# Reading the interface between a minibinder and a staphylococcal deacylase

The starting design is a 94-residue minibinder set against the Cys-tRNA(Pro)/Cys-tRNA(Cys) deacylase of Staphylococcus. All structures and binding effects described here are predicted by computation, and none has been measured in a laboratory.

Target sequence: MAKKTNAMRLLDKHNVGYDIRTFEISDAHVEGAVVATKIGVSPDQVFKTLVLESADRDHFVCVIPVSAQLDLKSAAQQFHQKKLQLMPIDDLNRVTGYVRGGCSPLGMKTPLPTIIDCSALSQETIYISAGKRGVQMGVDSKTLISIGNARCAHIIK

Starting design: DKIRDEIAKIIKELFGPYVPKITQEGNHVYFIDEDGNIYIIRLETLVLYFPDEKGLEELRKKIEEFLKENPNPSLDDIQKFFAKIMKEQEEKQQ

Co-folded model of the target and the binder:
Amino acid sequence: MAKKTNAMRLLDKHNVGYDIRTFEISDAHVEGAVVATKIGVSPDQVFKTLVLESADRDHFVCVIPVSAQLDLKSAAQQFHQKKLQLMPIDDLNRVTGYVRGGCSPLGMKTPLPTIIDCSALSQETIYISAGKRGVQMGVDSKTLISIGNARCAHIIK
Amino acid sequence: DKIRDEIAKIIKELFGPYVPKITQEGNHVYFIDEDGNIYIIRLETLVLYFPDEKGLEELRKKIEEFLKENPNPSLDDIQKFFAKIMKEQEEKQQ
Repeated sequence: MAKKTNAMRLLDKHNVGYDIRTFEISDAHVEGAVVATKIGVSPDQVFKTLVLESADRDHFVCVIPVSAQLDLKSAAQQFHQKKLQLMPIDDLNRVTGYVRGGCSPLGMKTPLPTIIDCSALSQETIYISAGKRGVQMGVDSKTLISIGNARCAHIIK
Repeated sequence: DKIRDEIAKIIKELFGPYVPKITQEGNHVYFIDEDGNIYIIRLETLVLYFPDEKGLEELRKKIEEFLKENPNPSLDDIQKFFAKIMKEQEEKQQ
């Protein structure tokens, strides 16, 4: 059995079940819609984690469907920030403890303010990174929002 | 289940006058604001931190104090409140 990630450990701590799905990884970045196909679920169930940065270098987490585009203005409004932009990818490990293609909204080394797009509630189960490249976890959507200490809002175009 | 049900009752009773809509579905309580934004608290998670009658009394007191200091709380305020009190409970158990 592979070593459990911080995301898995968090769910285990709260006695929450999760559905592990794996797919082959390569040097090339795999698009989110391709991930959905590879793990055999609807793209509407697969969510990507984006980390945003303010001018003051504060960080904020957005979780949106892989097929959607983040509305940066809506996200900034929801976090009460004048302006937000995607954090430079080179800072991802330092800020979250995760790597590109393996960033989970659960179990980051420092808790960050998190918004999950409301479309998550249209799905009973959603799939997010388990915190390791090529590994997705399916989690009850309502449970994910609570355990992730997140709010739901509309943040996609 | 008795402690879980009492937690749900406390939350709905105390937050009800301060939040546009509060509903419960099974193990989850939903806080819904005027814009349709949603915060969800999992009751079994709260049971881990407030597992007995003494815990229920502490939870009620903490919510009452929060609402006194925050008479028009946003969902962000509520989320931060629950995160804070759960962290405080963990520190007491060390």

The binder's third strand lies along the target, with I38 making a backbone-to-backbone hydrogen bond to target C152 and I40 resting against target K142 and I145. Binder H28 and Y30, on the second strand, also meet target K142, while binder R42, T45 and L48 gather around target H14. Along the binder's fourth helix, D76 forms a salt bridge with target R151, Q79 hydrogen-bonds to target N149, and E90 pairs with target K13.

Each candidate alters the binder and is compared with the running best, initially this design.

## The fourth helix and second strand

Is the predicted effect of M86R on affinity positive, negative, or null?

Strongly positive, and the candidate becomes the running best. M86, on the fourth helix, has no steady partner on the target. Arginine hydrogen-bonds to the backbone of target S146 and I147 and lies against target N149. Backbone carbonyls at the end of a helix are often free to accept hydrogen bonds, which probably suits this long, positive donor. Nearby, binder Y39, I40 and R42 gain packing, although the last two lose backbone hydrogen bonds to target S146.

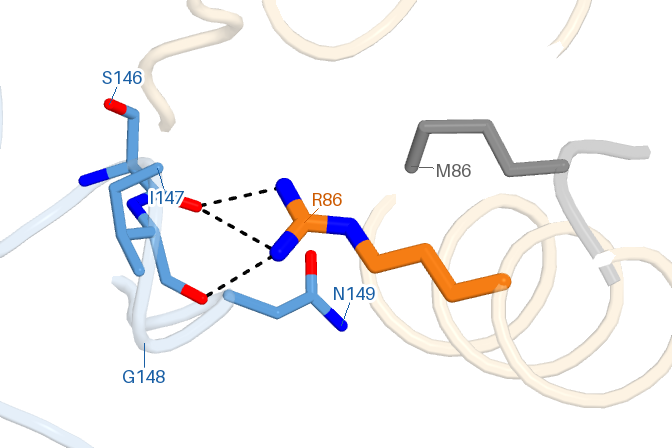
M86R is shown with the old side chain in gray, the new one in orange, and target S146, I147, G148 and N149 in blue. In every panel, a dashed line is a polar contact in that particular model; the text follows the consensus of the predictions, so the two can differ.

How does the R86E variant stack up against the running best on predicted binding?

Far behind it, so R86 stays. Glutamate loses the hydrogen bonds to the backbone of target S146 and I147 and only grazes target N149. A carboxylate cannot donate to carbonyls, which suggests that the site needs a donor and that polarity alone is insufficient.

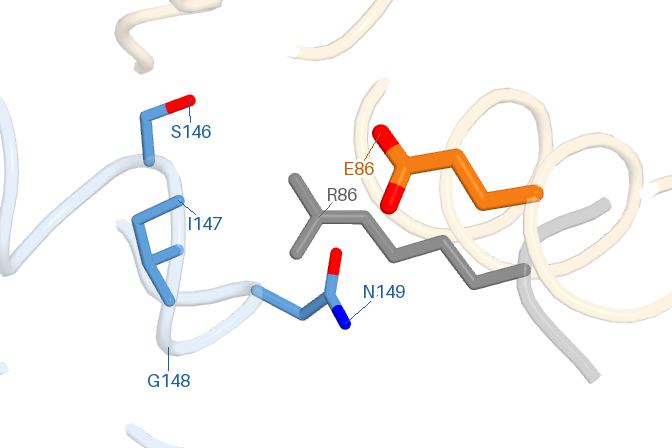
R86E is shown beside target S146, I147, G148 and N149.

Should H28Y go into the affinity-maturation round?

No; it is predicted to weaken binding. On the second strand, histidine rests against target K142. Tyrosine keeps that contact and adds packing and a hydrogen bond with target T143, but binder I40 loses its packing against target S146. The larger ring may disturb the neighboring fit, though the contacts do not clearly explain the decline.

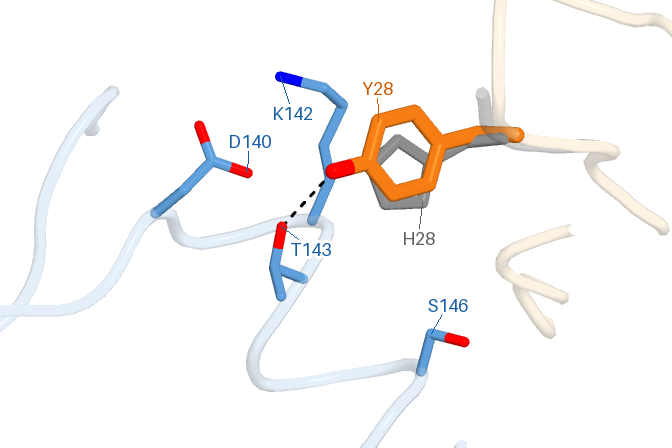
H28Y is shown with target D140, K142, T143 and S146.

Is the computed effect of Q89M on affinity positive, negative, or null?

Negative, and Q89 stays. Neither side chain holds a steady contact with the target from this fourth-helix position, so the interface offers no explanation.

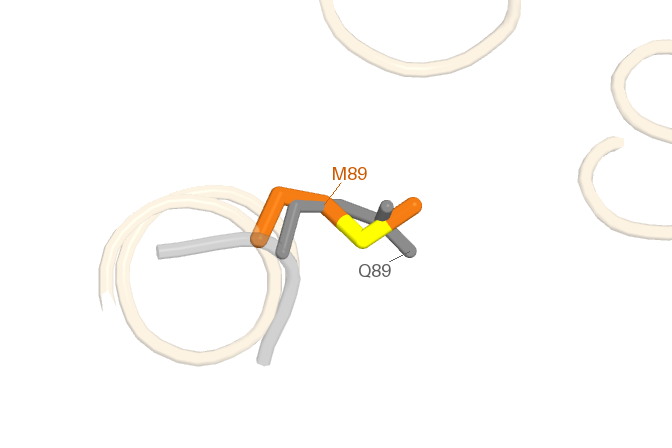
Q89M is shown with no target residue near enough to draw.

## The third strand and the helix beside it

How does the R42Q variant compare with the running best on modelled binding?

It falls far behind and is dropped. R42, on the third strand, hydrogen-bonds to the backbone of target H14 and leans on target I147, linking two target helices. With glutamine, the binder cannot be placed reliably. The shorter, neutral side chain may be unable to make that link.

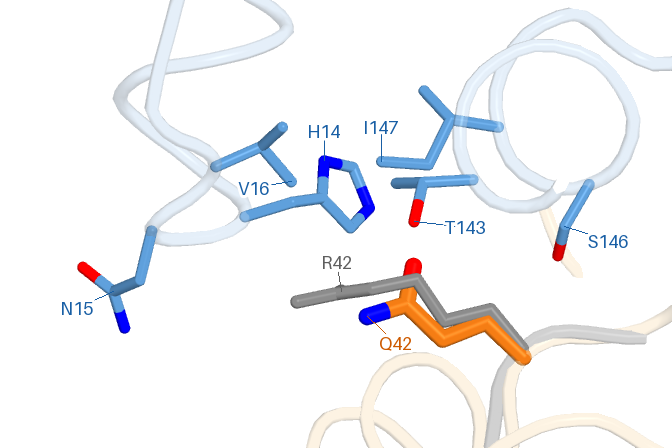
R42Q is shown among target H14, N15, V16, T143, S146 and I147.

Does Y39G belong in the affinity-maturation round?

No; it is expected to undermine binding severely. The third-strand tyrosine hydrogen-bonds to target N149 and covers target N149, A150 and R151, whereas glycine only brushes R151. Packing by binder I40, R42 and D76 shifts too. Losing the ring probably leaves a gap, and glycine's flexibility may also loosen the strand.

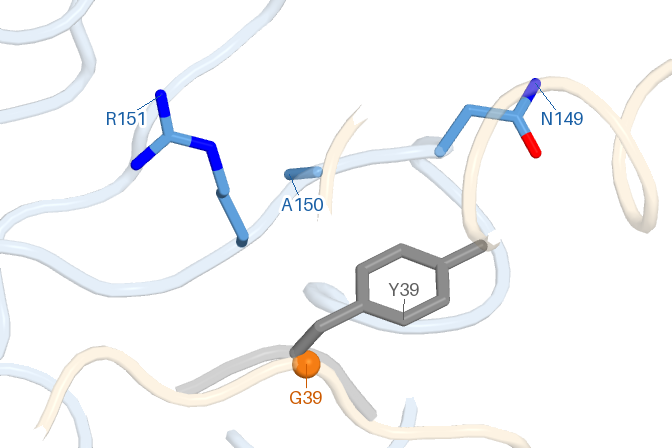
Y39G is shown next to target N149, A150 and R151.

Is Q79K predicted to raise affinity, lower it, or leave it alone?

To lower it sharply, so Q79 remains. From the fourth helix, this residue hydrogen-bonds to the backbone of target T114 and N149, and both bonds to and rests on target R151. The lysine candidate has no dependable bound arrangement. An amide can donate and accept hydrogen bonds, while lysine only donates and may also be repelled by target R151.

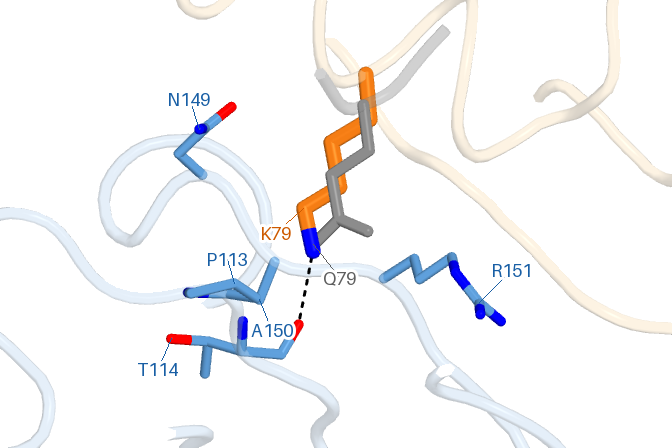
Q79K is shown with target P113, T114, N149, A150 and R151.

Where does the L75K variant stand against the running best on predicted binding?

Far behind it, and leucine is kept. L75, also on the fourth helix, makes only glancing contact with target R151, and with lysine the binder's placement becomes uncertain. So small a contact hardly explains the loss. Charge repulsion or poorer packing within the binder could be responsible.

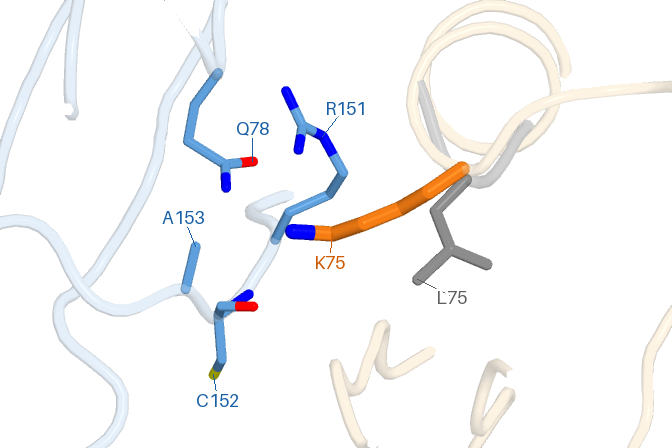
L75K is laid onto the earlier design's pose, near target Q78, R151, C152 and A153.

## Around target K13, H14 and N149

Should E90D be taken into affinity maturation?

Yes; it is predicted to boost binding, and it joins the running best. Both glutamate and aspartate form a salt bridge from the end of the fourth helix to target K13. The shorter side chain may hold that pairing with less loss of freedom, but the contacts themselves show no difference.

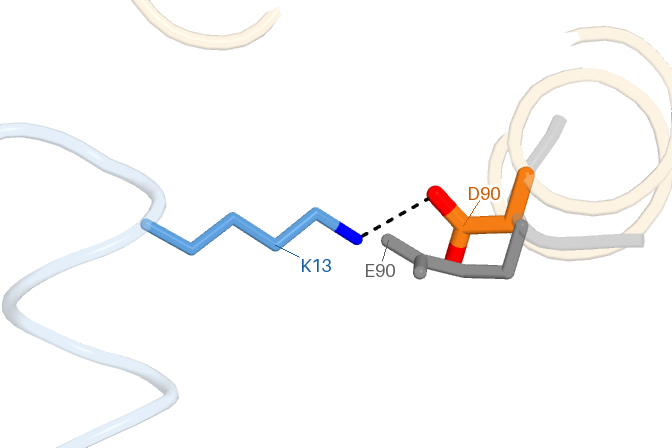
E90D is shown opposite target K13.

Is the modelled effect of Y39H on affinity positive, negative, or null?

Strongly negative, so tyrosine stays. In the running best, Y39 hydrogen-bonds to target N149 and lies against target N149 and R151. The histidine candidate yields no trustworthy placement. Taken with the glycine result, this suggests that the site depends on tyrosine's size, its hydroxyl, or both.

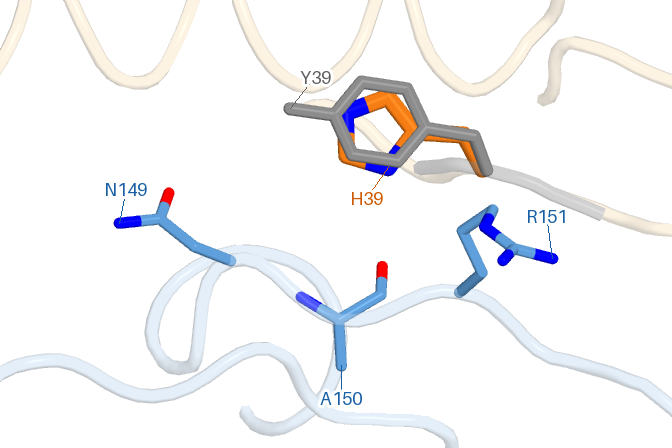
Y39H is shown beside target N149, A150 and R151.

How does the L48M variant stack up against the running best on computed binding?

Ahead of it, and M48 is carried forward. Leucine, on the binder's second helix, touches only target H14, while methionine reaches target K13 as well. Its longer, unbranched chain probably fits better across the histidine ring and the hydrocarbon stem of the lysine.

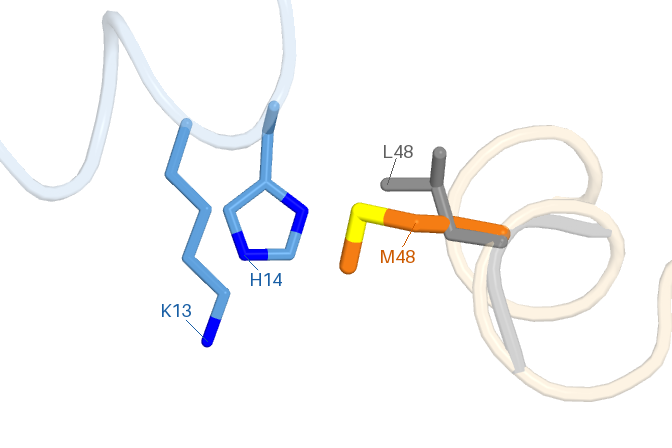
L48M is shown against target K13 and H14.

Should R42A go into the affinity-maturation round?

No; predicted binding suffers badly. Arginine's hydrogen bond to the backbone of target H14 and its packing against target I147 give way to a bond from alanine's own backbone to target S146. Binder T45 also loses its hydrogen bond to target H14, and new contacts elsewhere do not compensate. As with glutamine, the likely problem is a missing link between the two target helices.

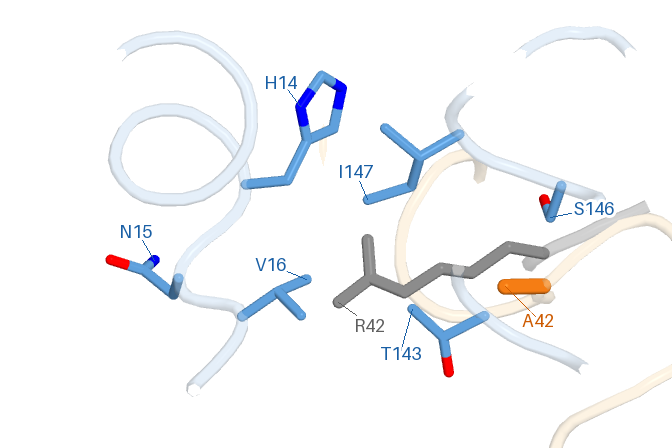
R42A is shown with target H14, N15, V16, T143, S146 and I147.

## Across the binding face and its surroundings

Is the expected effect of D76E on affinity positive, negative, or null?

Essentially null, so D76 is retained. The fourth-helix aspartate sits against target H80 and R151 and forms a salt bridge with the latter. Glutamate still touches R151 but trades the salt bridge and the H80 packing for a hydrogen bond to H80. The exchange appears roughly even.

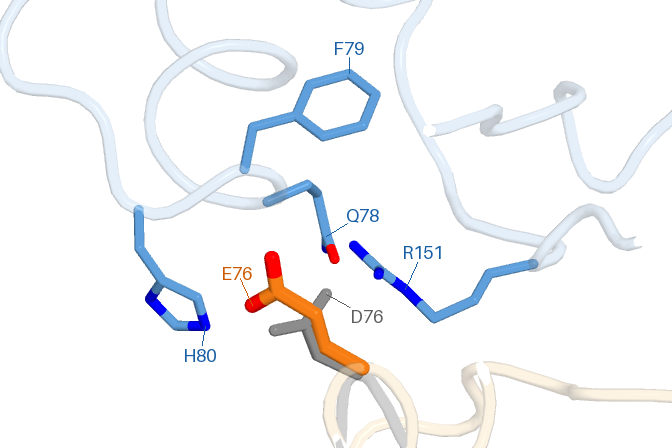
D76E is shown near target Q78, F79, H80 and R151.

How does the E25Q variant fare against the running best on predicted binding?

It lands far behind and is set aside. E25, on the first strand, only skims target K142, yet the glutamine candidate has no reliable position on the target. Longer-range attraction to that lysine may matter, but direct contact does not account for so large an effect.

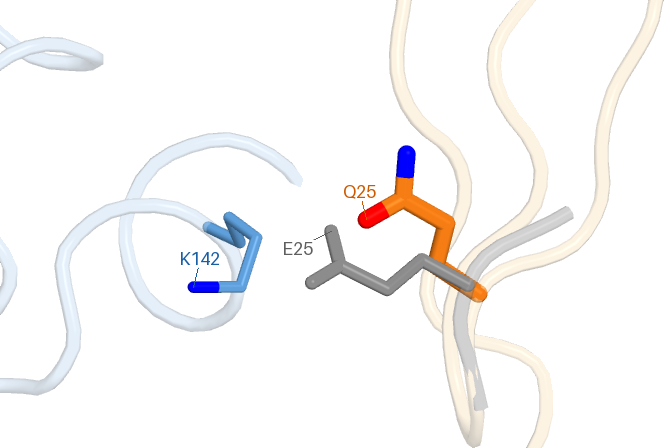
E25Q is laid onto the earlier design's pose, beside target K142.

Does A83E earn a place in the affinity-maturation round?

No; it is computed to weaken binding greatly. The fourth-helix alanine scarcely meets target N149. Glutamate gains a hydrogen bond to that residue, while binder I40 loses its packing against target S146. Fitting a larger, charged group here may cost more than the new bond returns.

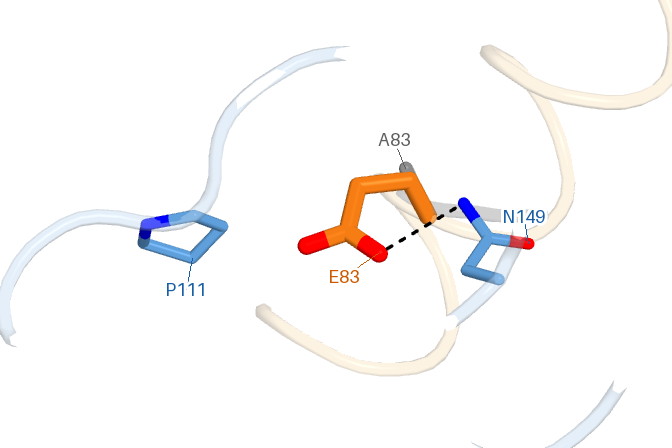
A83E is shown with target P111 and N149.

Is the predicted effect of M48Q on affinity positive, negative, or null?

Negative, so methionine stays. Glutamine replaces the packing against target K13 and H14 with a hydrogen bond to H14, and binder T45 loses its own bond to that histidine. Since glutamine and methionine are similar in length, nonpolar surface appears to matter here as well as reach.

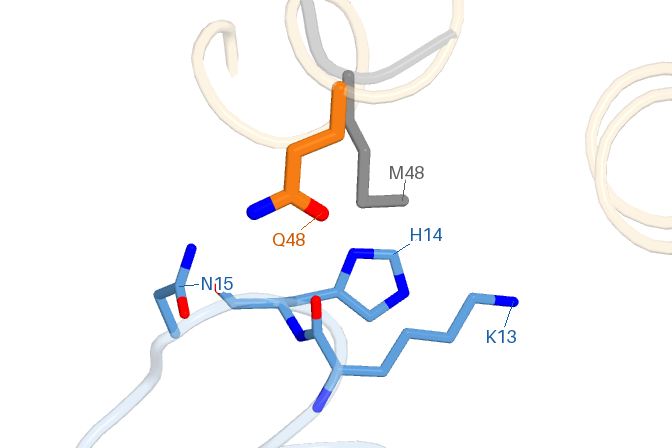
M48Q is shown next to target K13, H14 and N15.

How does the I38V variant compare with the running best on modelled binding?

Roughly level, and I38 is kept. Both residues make the third strand's backbone hydrogen bond to target C152. Valine also touches target L121, while binder N37 and I40 gain contacts with target A153 and K142, respectively, without clear benefit. The backbone pairing may be what counts, and both side chains suit a strand.

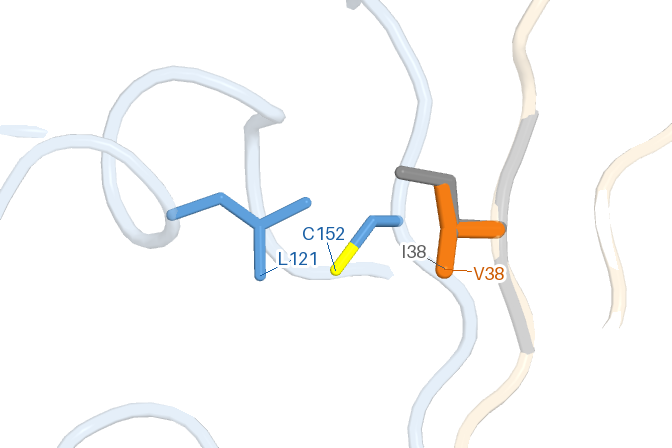
I38V is shown with target L121 and C152.

Should D1S, N27D, E34K and Q93M go into the affinity-maturation round together?

Yes; the set is predicted to boost binding, and this candidate becomes the running best. The first three changes lie in binder loops and the last is on the fourth helix. None of these positions has a steady target contact before or after, so the contacts leave the gain unexplained, and no single change can take the credit.

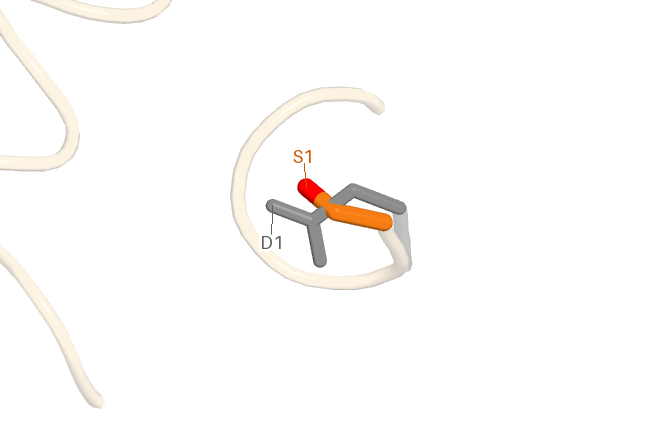
D1S is shown with no target residue close enough to draw.

## The whole interface

The best design overall carries D1S, N27D, E34K, L48M, M86R, E90D and Q93M. It is predicted to bind far better than the starting design, and its interface is modelled with confidence.

Final design: SKIRDEIAKIIKELFGPYVPKITQEGDHVYFIDKDGNIYIIRLETLVMYFPDEKGLEELRKKIEEFLKENPNPSLDDIQKFFAKIRKEQDEKMQ

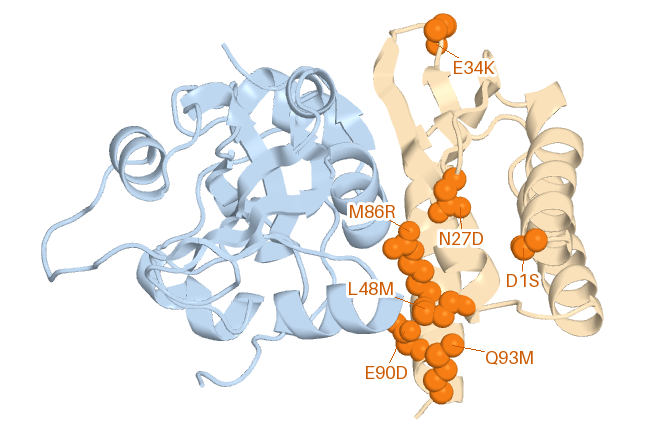
The final complex is shown with the target in pale blue, the binder in pale orange, and side chains that differ from the start as orange spheres.

The predictions favor a binder that grips the target from S146 to C152, often through the target's backbone. That calls for a long, positive donor at binder position 86, tyrosine at 39, and glutamine's two-way hydrogen bonding at 79. Arginine at 42 ties this patch to target H14, and either isoleucine or valine at 38 supports the pairing with target C152.

Around that core, they favor flexible, nonpolar methionine at binder position 48 and a short acid at 90, facing target K13. Either acid serves at 76. Binder E25, H28 and Q89 are preferred over the alternatives tried, for reasons the contacts leave open.

The predictions argue against smaller side chains at binder positions 39 and 42, lysine at 75 or 79 near target R151, and glutamate at 83 or 86 near target N149. They also caution against judging a change by a new hydrogen bond alone: H28Y, A83E and M48Q each make one, and each lowers predicted affinity.